The target is an L,D-transpeptidase family protein from Sphingomonas, or possibly one domain of it. Its site spans strands, loops and a short stretch of helix, mixing exposed proline and aromatic rings with positively charged side chains.

Target sequence: MKRLLIACTAVALLSGCETSPGPYRDIAVAPPAPVIDNPLTTAAEREAAAKFGGTALRPGDYRILPAAAIPAKGEVKVLVSLRNQKTYVYKAGQLIAISTSSHGTADHPTDPGQFKILQKKPFHRSNKYSNAPMPHMQRLDKWGRAFHGGVVPGYPASHGCIRLPPKMAKALYGLTKVGDVVEIEA

Starting binder, a 66-residue minibinder: MTETERKMEELFEEFMRIYEESGKEAADDALFEFLMFVQRALERGELSPTNEELNRFYRKLEEIYQ

All structures and binding effects here are predicted by computation, not measured in a laboratory.

## Design 1: positions 39 and 61

The binder takes leucine in place of Gln39 and valine in place of Leu61. Gln39, in helix 2, rests on target Pro133 and hydrogen-bonds to the Gly149 backbone; Leu61, in helix 3, lies against target Phe123. The pair is a large predicted loss for binding, leaving no reliable pose. Leucine cannot make that hydrogen bond and valine has less reach, so either could be responsible.

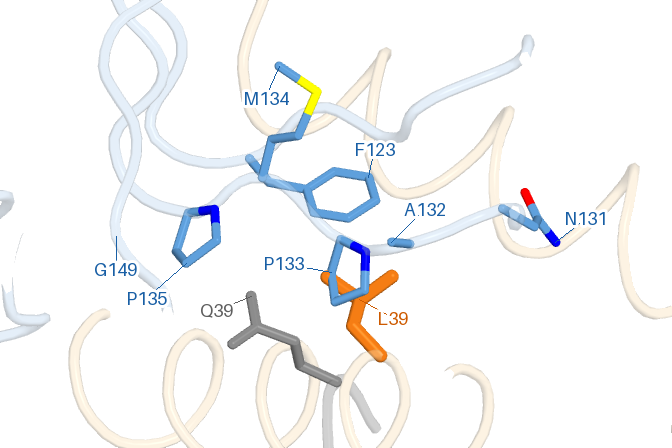
Leucine in place of Gln39, overlaid on the earlier pose near Pro133 and Gly149, with the old side chain gray, the new one orange and target residues blue. In every panel, a dashed line is a polar contact in that particular model; a bond that most other predictions lack is treated as absent in the text.

## Design 2: position 35

Glutamate goes in place of Leu35, which sits in helix 2 against target Phe123, Pro133 and Pro135. If tested, this design should come out far behind the start. The model cannot place it with confidence, probably because these nonpolar rings offer nothing to offset a buried charge.

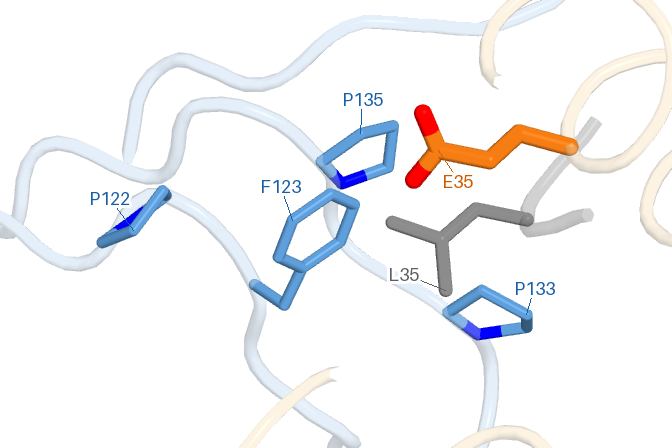
Glutamate in place of Leu35, near target Phe123, Pro133 and Pro135.

## Design 3: position 42

This design has aspartate in place of Leu42, a helix 2 residue that grazes the target from Ser130 to Pro133. It is predicted to perform far worse than the start, with no dependable pose. A charge may be poorly accommodated here, or the leucine may support the binder's own fold.

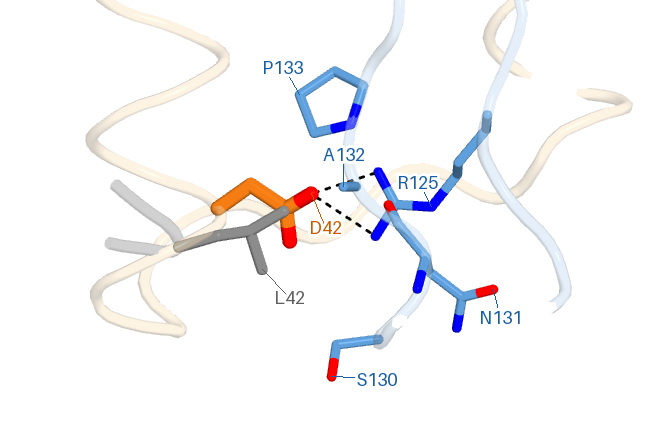
Aspartate in place of Leu42, beside target Ser130 through Pro133.

## Design 4: tyrosine at 55

Tyrosine goes in place of Asn55, which hydrogen-bonds from helix 3 to target Arg125 and Asn131. The swap is a large loss for modelled binding, and the pose becomes uncertain. A bulky ring probably cannot reproduce the small amide's bonds.

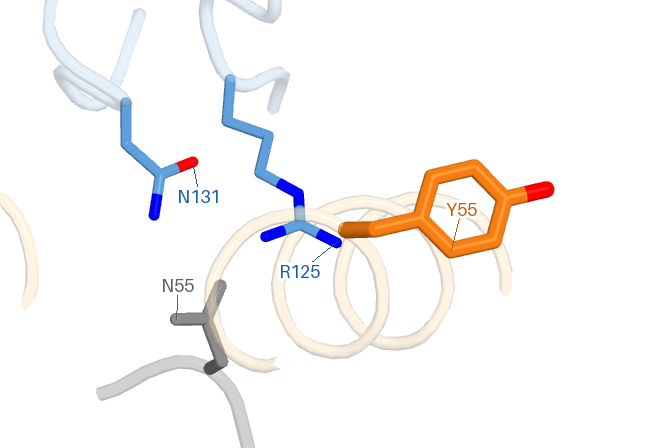
Tyrosine in place of Asn55, overlaid on the earlier pose with target Arg125 and Asn131.

## Design 5: glutamine at 55

Glutamine in place of Asn55 lengthens the side chain that meets target Arg125 and Asn131 by one carbon. This design should come out far behind the start. No trustworthy pose emerges although the amide remains, which suggests that its exact reach matters.

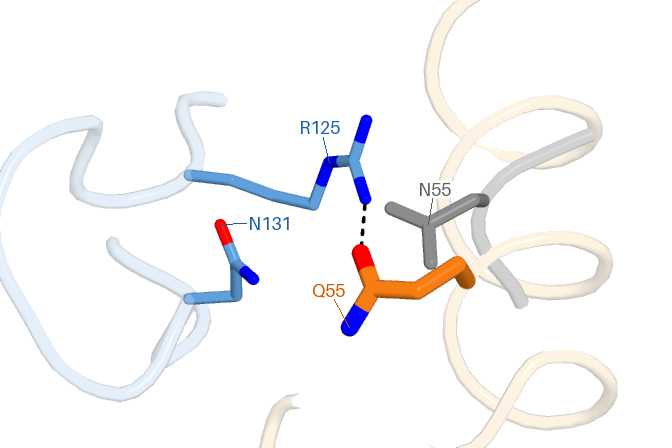
Glutamine in place of Asn55, facing target Arg125 and Asn131.

## Design 6: alanine at 55

Alanine in place of Asn55 removes the amide that bonds to target Arg125 and Asn131. The alanine form is predicted to perform far worse than the start, again without a settled pose. Crowding cannot explain this one, so the likely common cause at this position is the loss of well-placed hydrogen bonds.

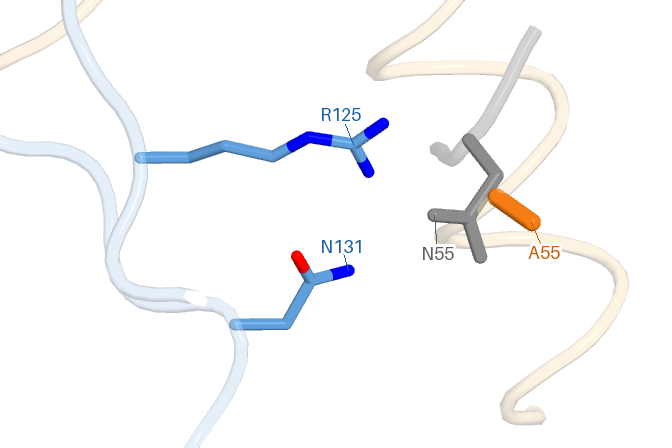
Alanine in place of Asn55, overlaid on the earlier pose beside target Arg125 and Asn131.

## Design 7: position 61

The binder takes phenylalanine in place of Leu61, which lies against target Phe123. The swap is a large predicted gain for binding and is carried forward. Phe61 meets the same partner, and ring against ring plausibly fits better. Elsewhere, binder Asp29 gains a salt bridge to target Lys167, while Phe32 settles against Lys167 and Asp28 against Lys170.

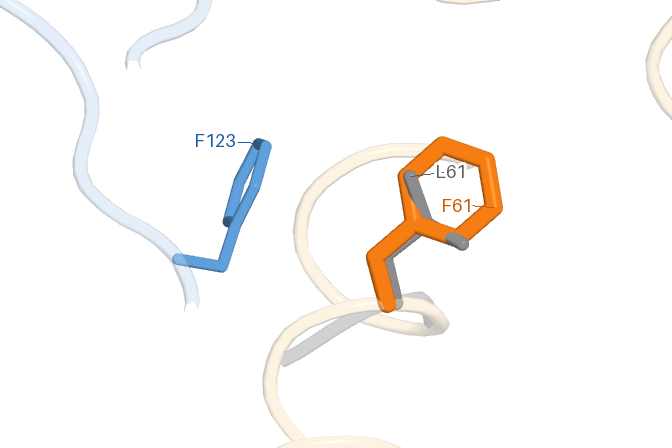
Phenylalanine in place of Leu61 beside target Phe123, with the old binder overlaid on the new pose.

## Design 8: position 62

Tyrosine goes in place of Glu62, a helix 3 residue that touches target Phe123 and forms a salt bridge with Arg125. If tested, it should fall far behind the best design so far. Tyr62 finds no lasting partner, and binder Gln39 leaves target Val151, although Leu42 gains contact with Ser130 and Ala132. Losing the charge pair is the likely cost.

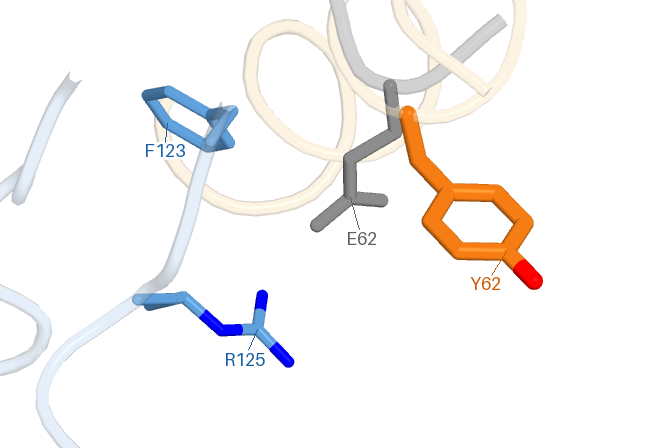
Tyrosine in place of Glu62, near target Phe123 and Arg125.

## Design 9: positions 39 and 58

This design has tryptophan in place of Gln39 and glycine in place of Tyr58. Gln39 now touches target Pro133 and Val151 and bonds to the Val151 backbone. Tyr58, in helix 3, lies against Phe123, Arg125, Asn131 and Pro133 and bonds to the Asn131 backbone. The modelled form performs far worse than the best design so far and has no reliable pose. Tryptophan may crowd the site, while glycine removes a broad contact and can weaken a helix; their effects cannot be separated.

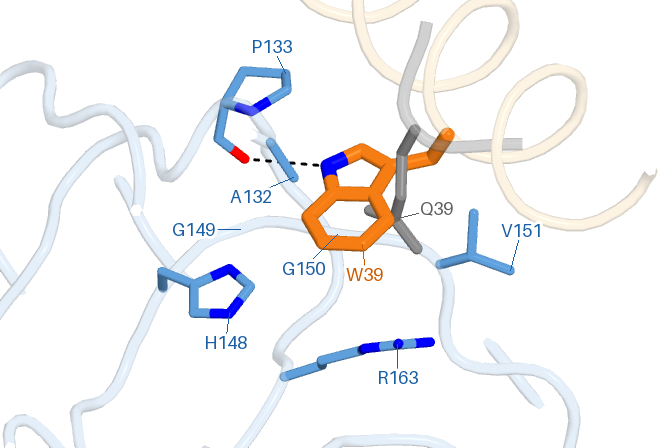
Tryptophan in place of Gln39, near target Pro133, Val151 and Arg163.

## Design 10: position 54

Phenylalanine goes in place of Leu54, which only brushes target Asn131 from helix 3. The swap is a large loss for predicted binding. Phe54 reaches target Pro133, but binder Asn55 and Tyr58 lose their hydrogen bonds to Asn131, with Tyr58 turning to the His124 backbone. The added bulk seems to displace more valuable contacts than it makes.

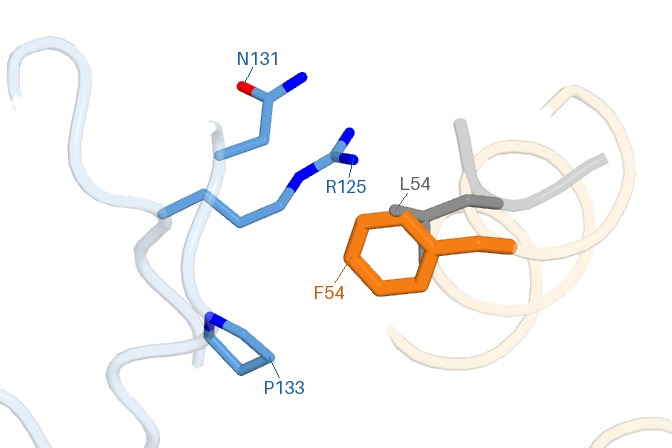
Phenylalanine in place of Leu54, near target Arg125, Asn131 and Pro133.

## Design 11: position 40

The binder takes glutamine in place of Arg40, which leans on target Val151 from helix 2. It should come out far behind the best design so far. Gln40 still touches Val151, so the local contact does not explain this. A shift of the helix might: binder Phe32 leaves target Pro166 and Lys167 for Pro135, and Gln39 slips off Val151.

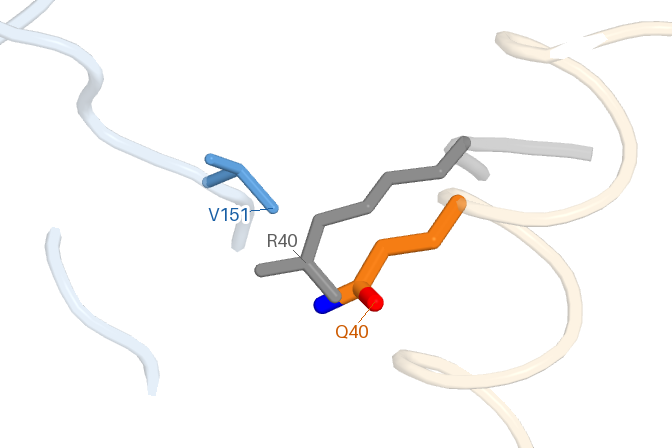
Glutamine in place of Arg40, beside target Val151.

## Design 12: position 35

Threonine goes in place of Leu35, which covers target Phe123, Pro133 and Pro135. The threonine form is predicted to perform better than the best design so far and is kept. Thr35 holds both prolines but leaves Phe123, which binder Leu31 and Tyr65 now reach. Unlike glutamate, this small, uncharged side chain apparently suits the prolines while letting its neighbors move in.

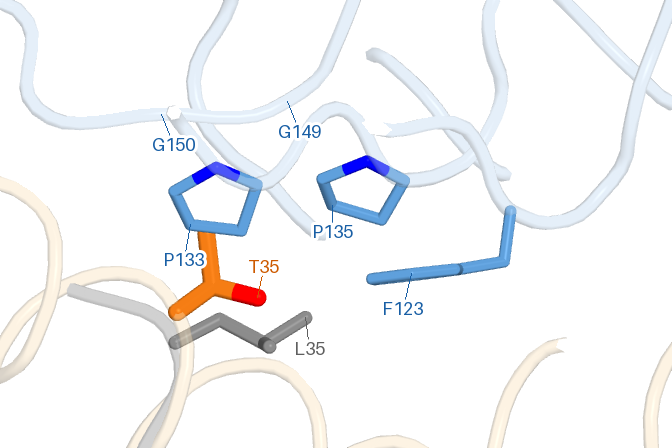
Threonine in place of Leu35, near target Phe123, Pro133 and Pro135.

## Design 13: position 50

This design has serine in place of Thr50, a binder loop residue with no persistent target contact. The swap is predicted to be binding-neutral and is not kept. Serine also stays clear of the target, so the missing methyl group probably matters little.

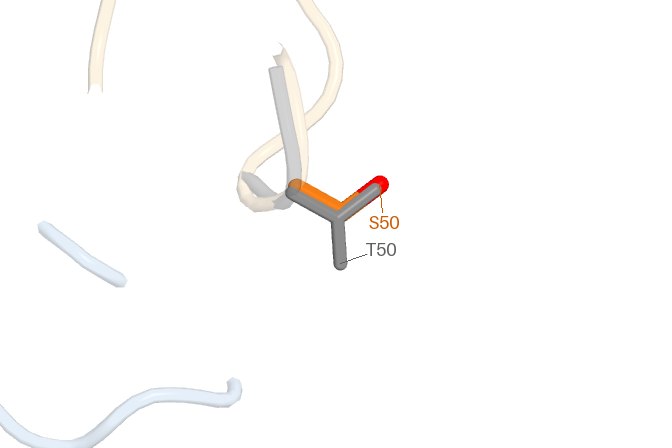
Serine in place of Thr50, with no target residue near enough to draw.

## Design 14: positions 43 and 49

The binder takes aspartate in place of Glu43 and glutamate in place of Pro49. Glu43, in helix 2, forms a salt bridge with target Arg163; Pro49, in the loop, touches Tyr129 and bonds through its backbone to Asn131. If tested, the pair should come out behind the best design so far. The salt bridge and backbone bond survive, but Glu49 lies on Ser130 instead of Tyr129. Losing proline's stiffness and ring contact may matter, though this design alone cannot show it.

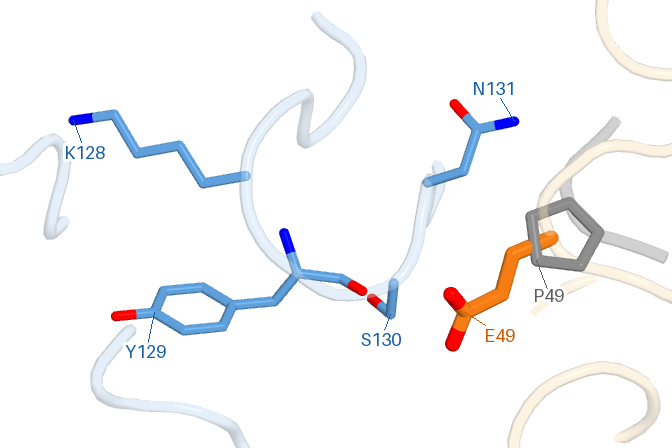
Glutamate in place of Pro49, beside target Tyr129, Ser130 and Asn131.

## Design 15: positions 31 and 39

Phenylalanine goes in place of Leu31, and glutamate in place of Gln39. Leu31 touches target Phe123 from helix 2; Gln39 lies against Gly150, Val151 and Arg163 and bonds to the Val151 backbone. This form is predicted to perform better than the best design so far, and both swaps are carried forward. Phe31 spans Phe123 and Pro135, while Glu39 keeps the backbone bond, touches Pro133 and adds a salt bridge to Arg163. Wider ring contact and charge pairing could each contribute.

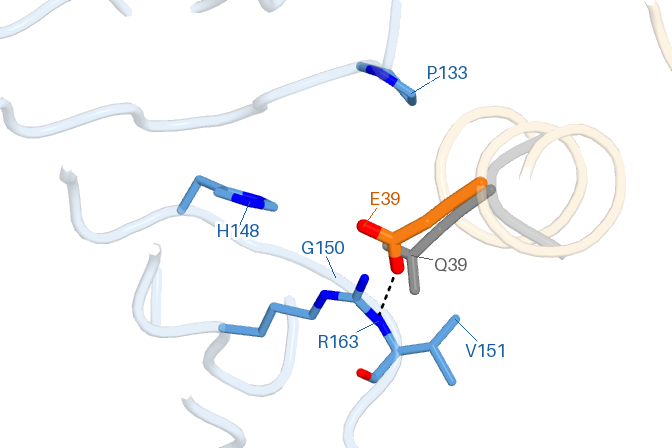
Glutamate in place of Gln39, near target Pro133, Val151 and Arg163.

## Design 16: position 43

Aspartate in place of Glu43 now appears alone, shortening the acid paired with target Arg163. The swap is binding-neutral in the model, and Glu43 stays. Asp43 keeps the salt bridge, so either length seems to serve. That points to the Pro49 swap as the cost in design 14, although the surrounding binder has since changed.

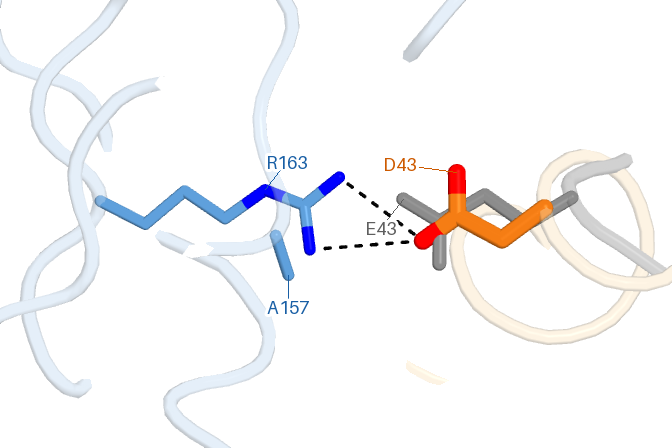
Aspartate in place of Glu43, near target Ala157 and Arg163.

## Design 17: positions 31 and 58

This design has isoleucine in place of Phe31 and glutamine in place of Tyr58. Phe31 covers target Phe123 and Pro135; Tyr58 lies across Phe123, Arg125, Asn131 and Pro133 and bonds to the Asn131 backbone. It should come out far behind the best design so far. The model finds no dependable pose, plausibly because both swaps strip rings from around Phe123, but neither can be blamed alone.

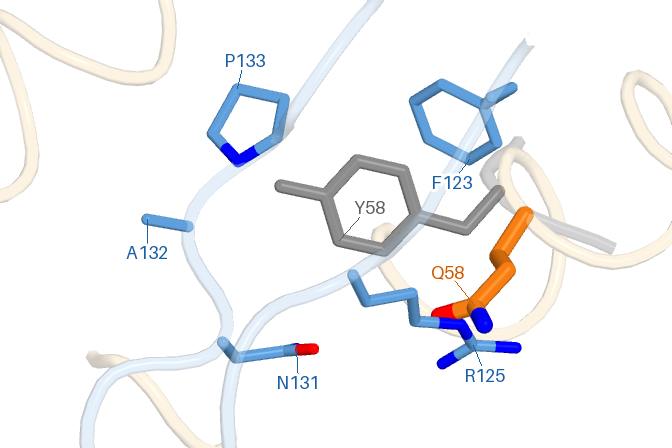
Glutamine in place of Tyr58, overlaid on the earlier pose near target Phe123, Arg125, Asn131 and Pro133.

## Design 18: position 28

Glutamate goes in place of Asp28, which lies against target Lys170 from helix 2 and forms a salt bridge with it. This form is predicted to perform on a par with the best design so far, and Asp28 stays. Glu28 makes the same contacts, probably because the flexible lysine accommodates either length.

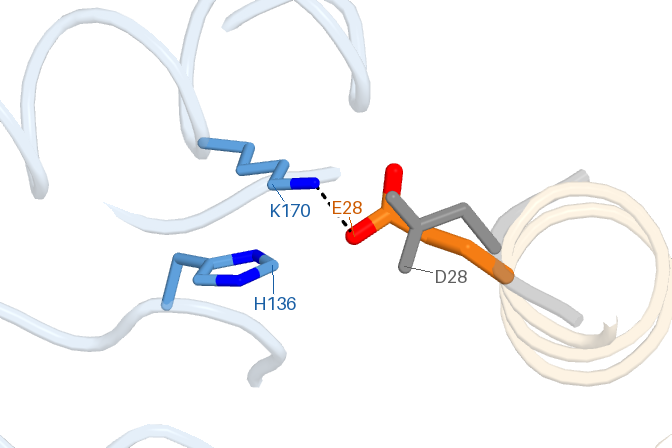
Glutamate in place of Asp28, near target His136 and Lys170.

## What the predictions favor

Design 15 is the best overall, carrying Phe31, Thr35, Glu39 and Phe61. Its interface is modelled with confidence, and its predicted binding is far better than the start's.

Final sequence: MTETERKMEELFEEFMRIYEESGKEAADDAFFEFTMFVERALERGELSPTNEELNRFYRKFEEIYQ

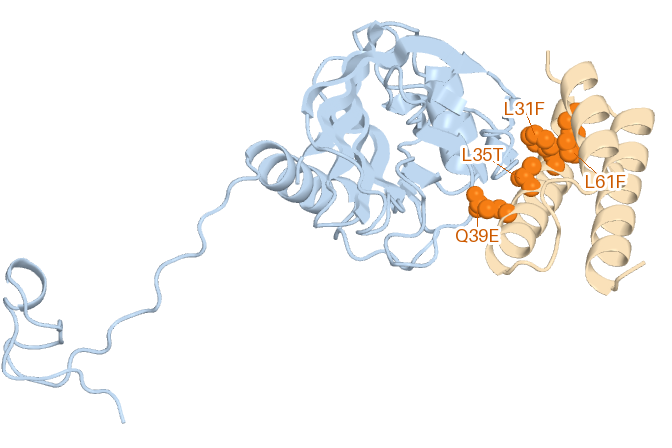
The final complex, with the target pale blue, the binder pale orange and the side chains that differ from the start as orange spheres.

The predictions favor aromatic rings around target Phe123, at binder position 61 and probably at 31 and 58, with a small, uncharged threonine at 35 on Pro133 and Pro135. Binder Phe32 and Met36 cover target Pro166, though neither is varied here. Beside target Asn131, the models prefer asparagine at 55, which also bonds to Arg125, and probably proline at 49.

Around this core, they favor acids facing the target's positive charges: binder position 62 at Arg125, 39 and 43 at Arg163, 29 at Lys167, and 25 and 28 at Lys170. Either acid serves at 28 and 43.

The predictions argue against a negative charge at 35 or 42, extra bulk at 54, and trading away Asn55 or Glu62. They also favor keeping Arg40, even though its modest contact with target Val151 does not explain why.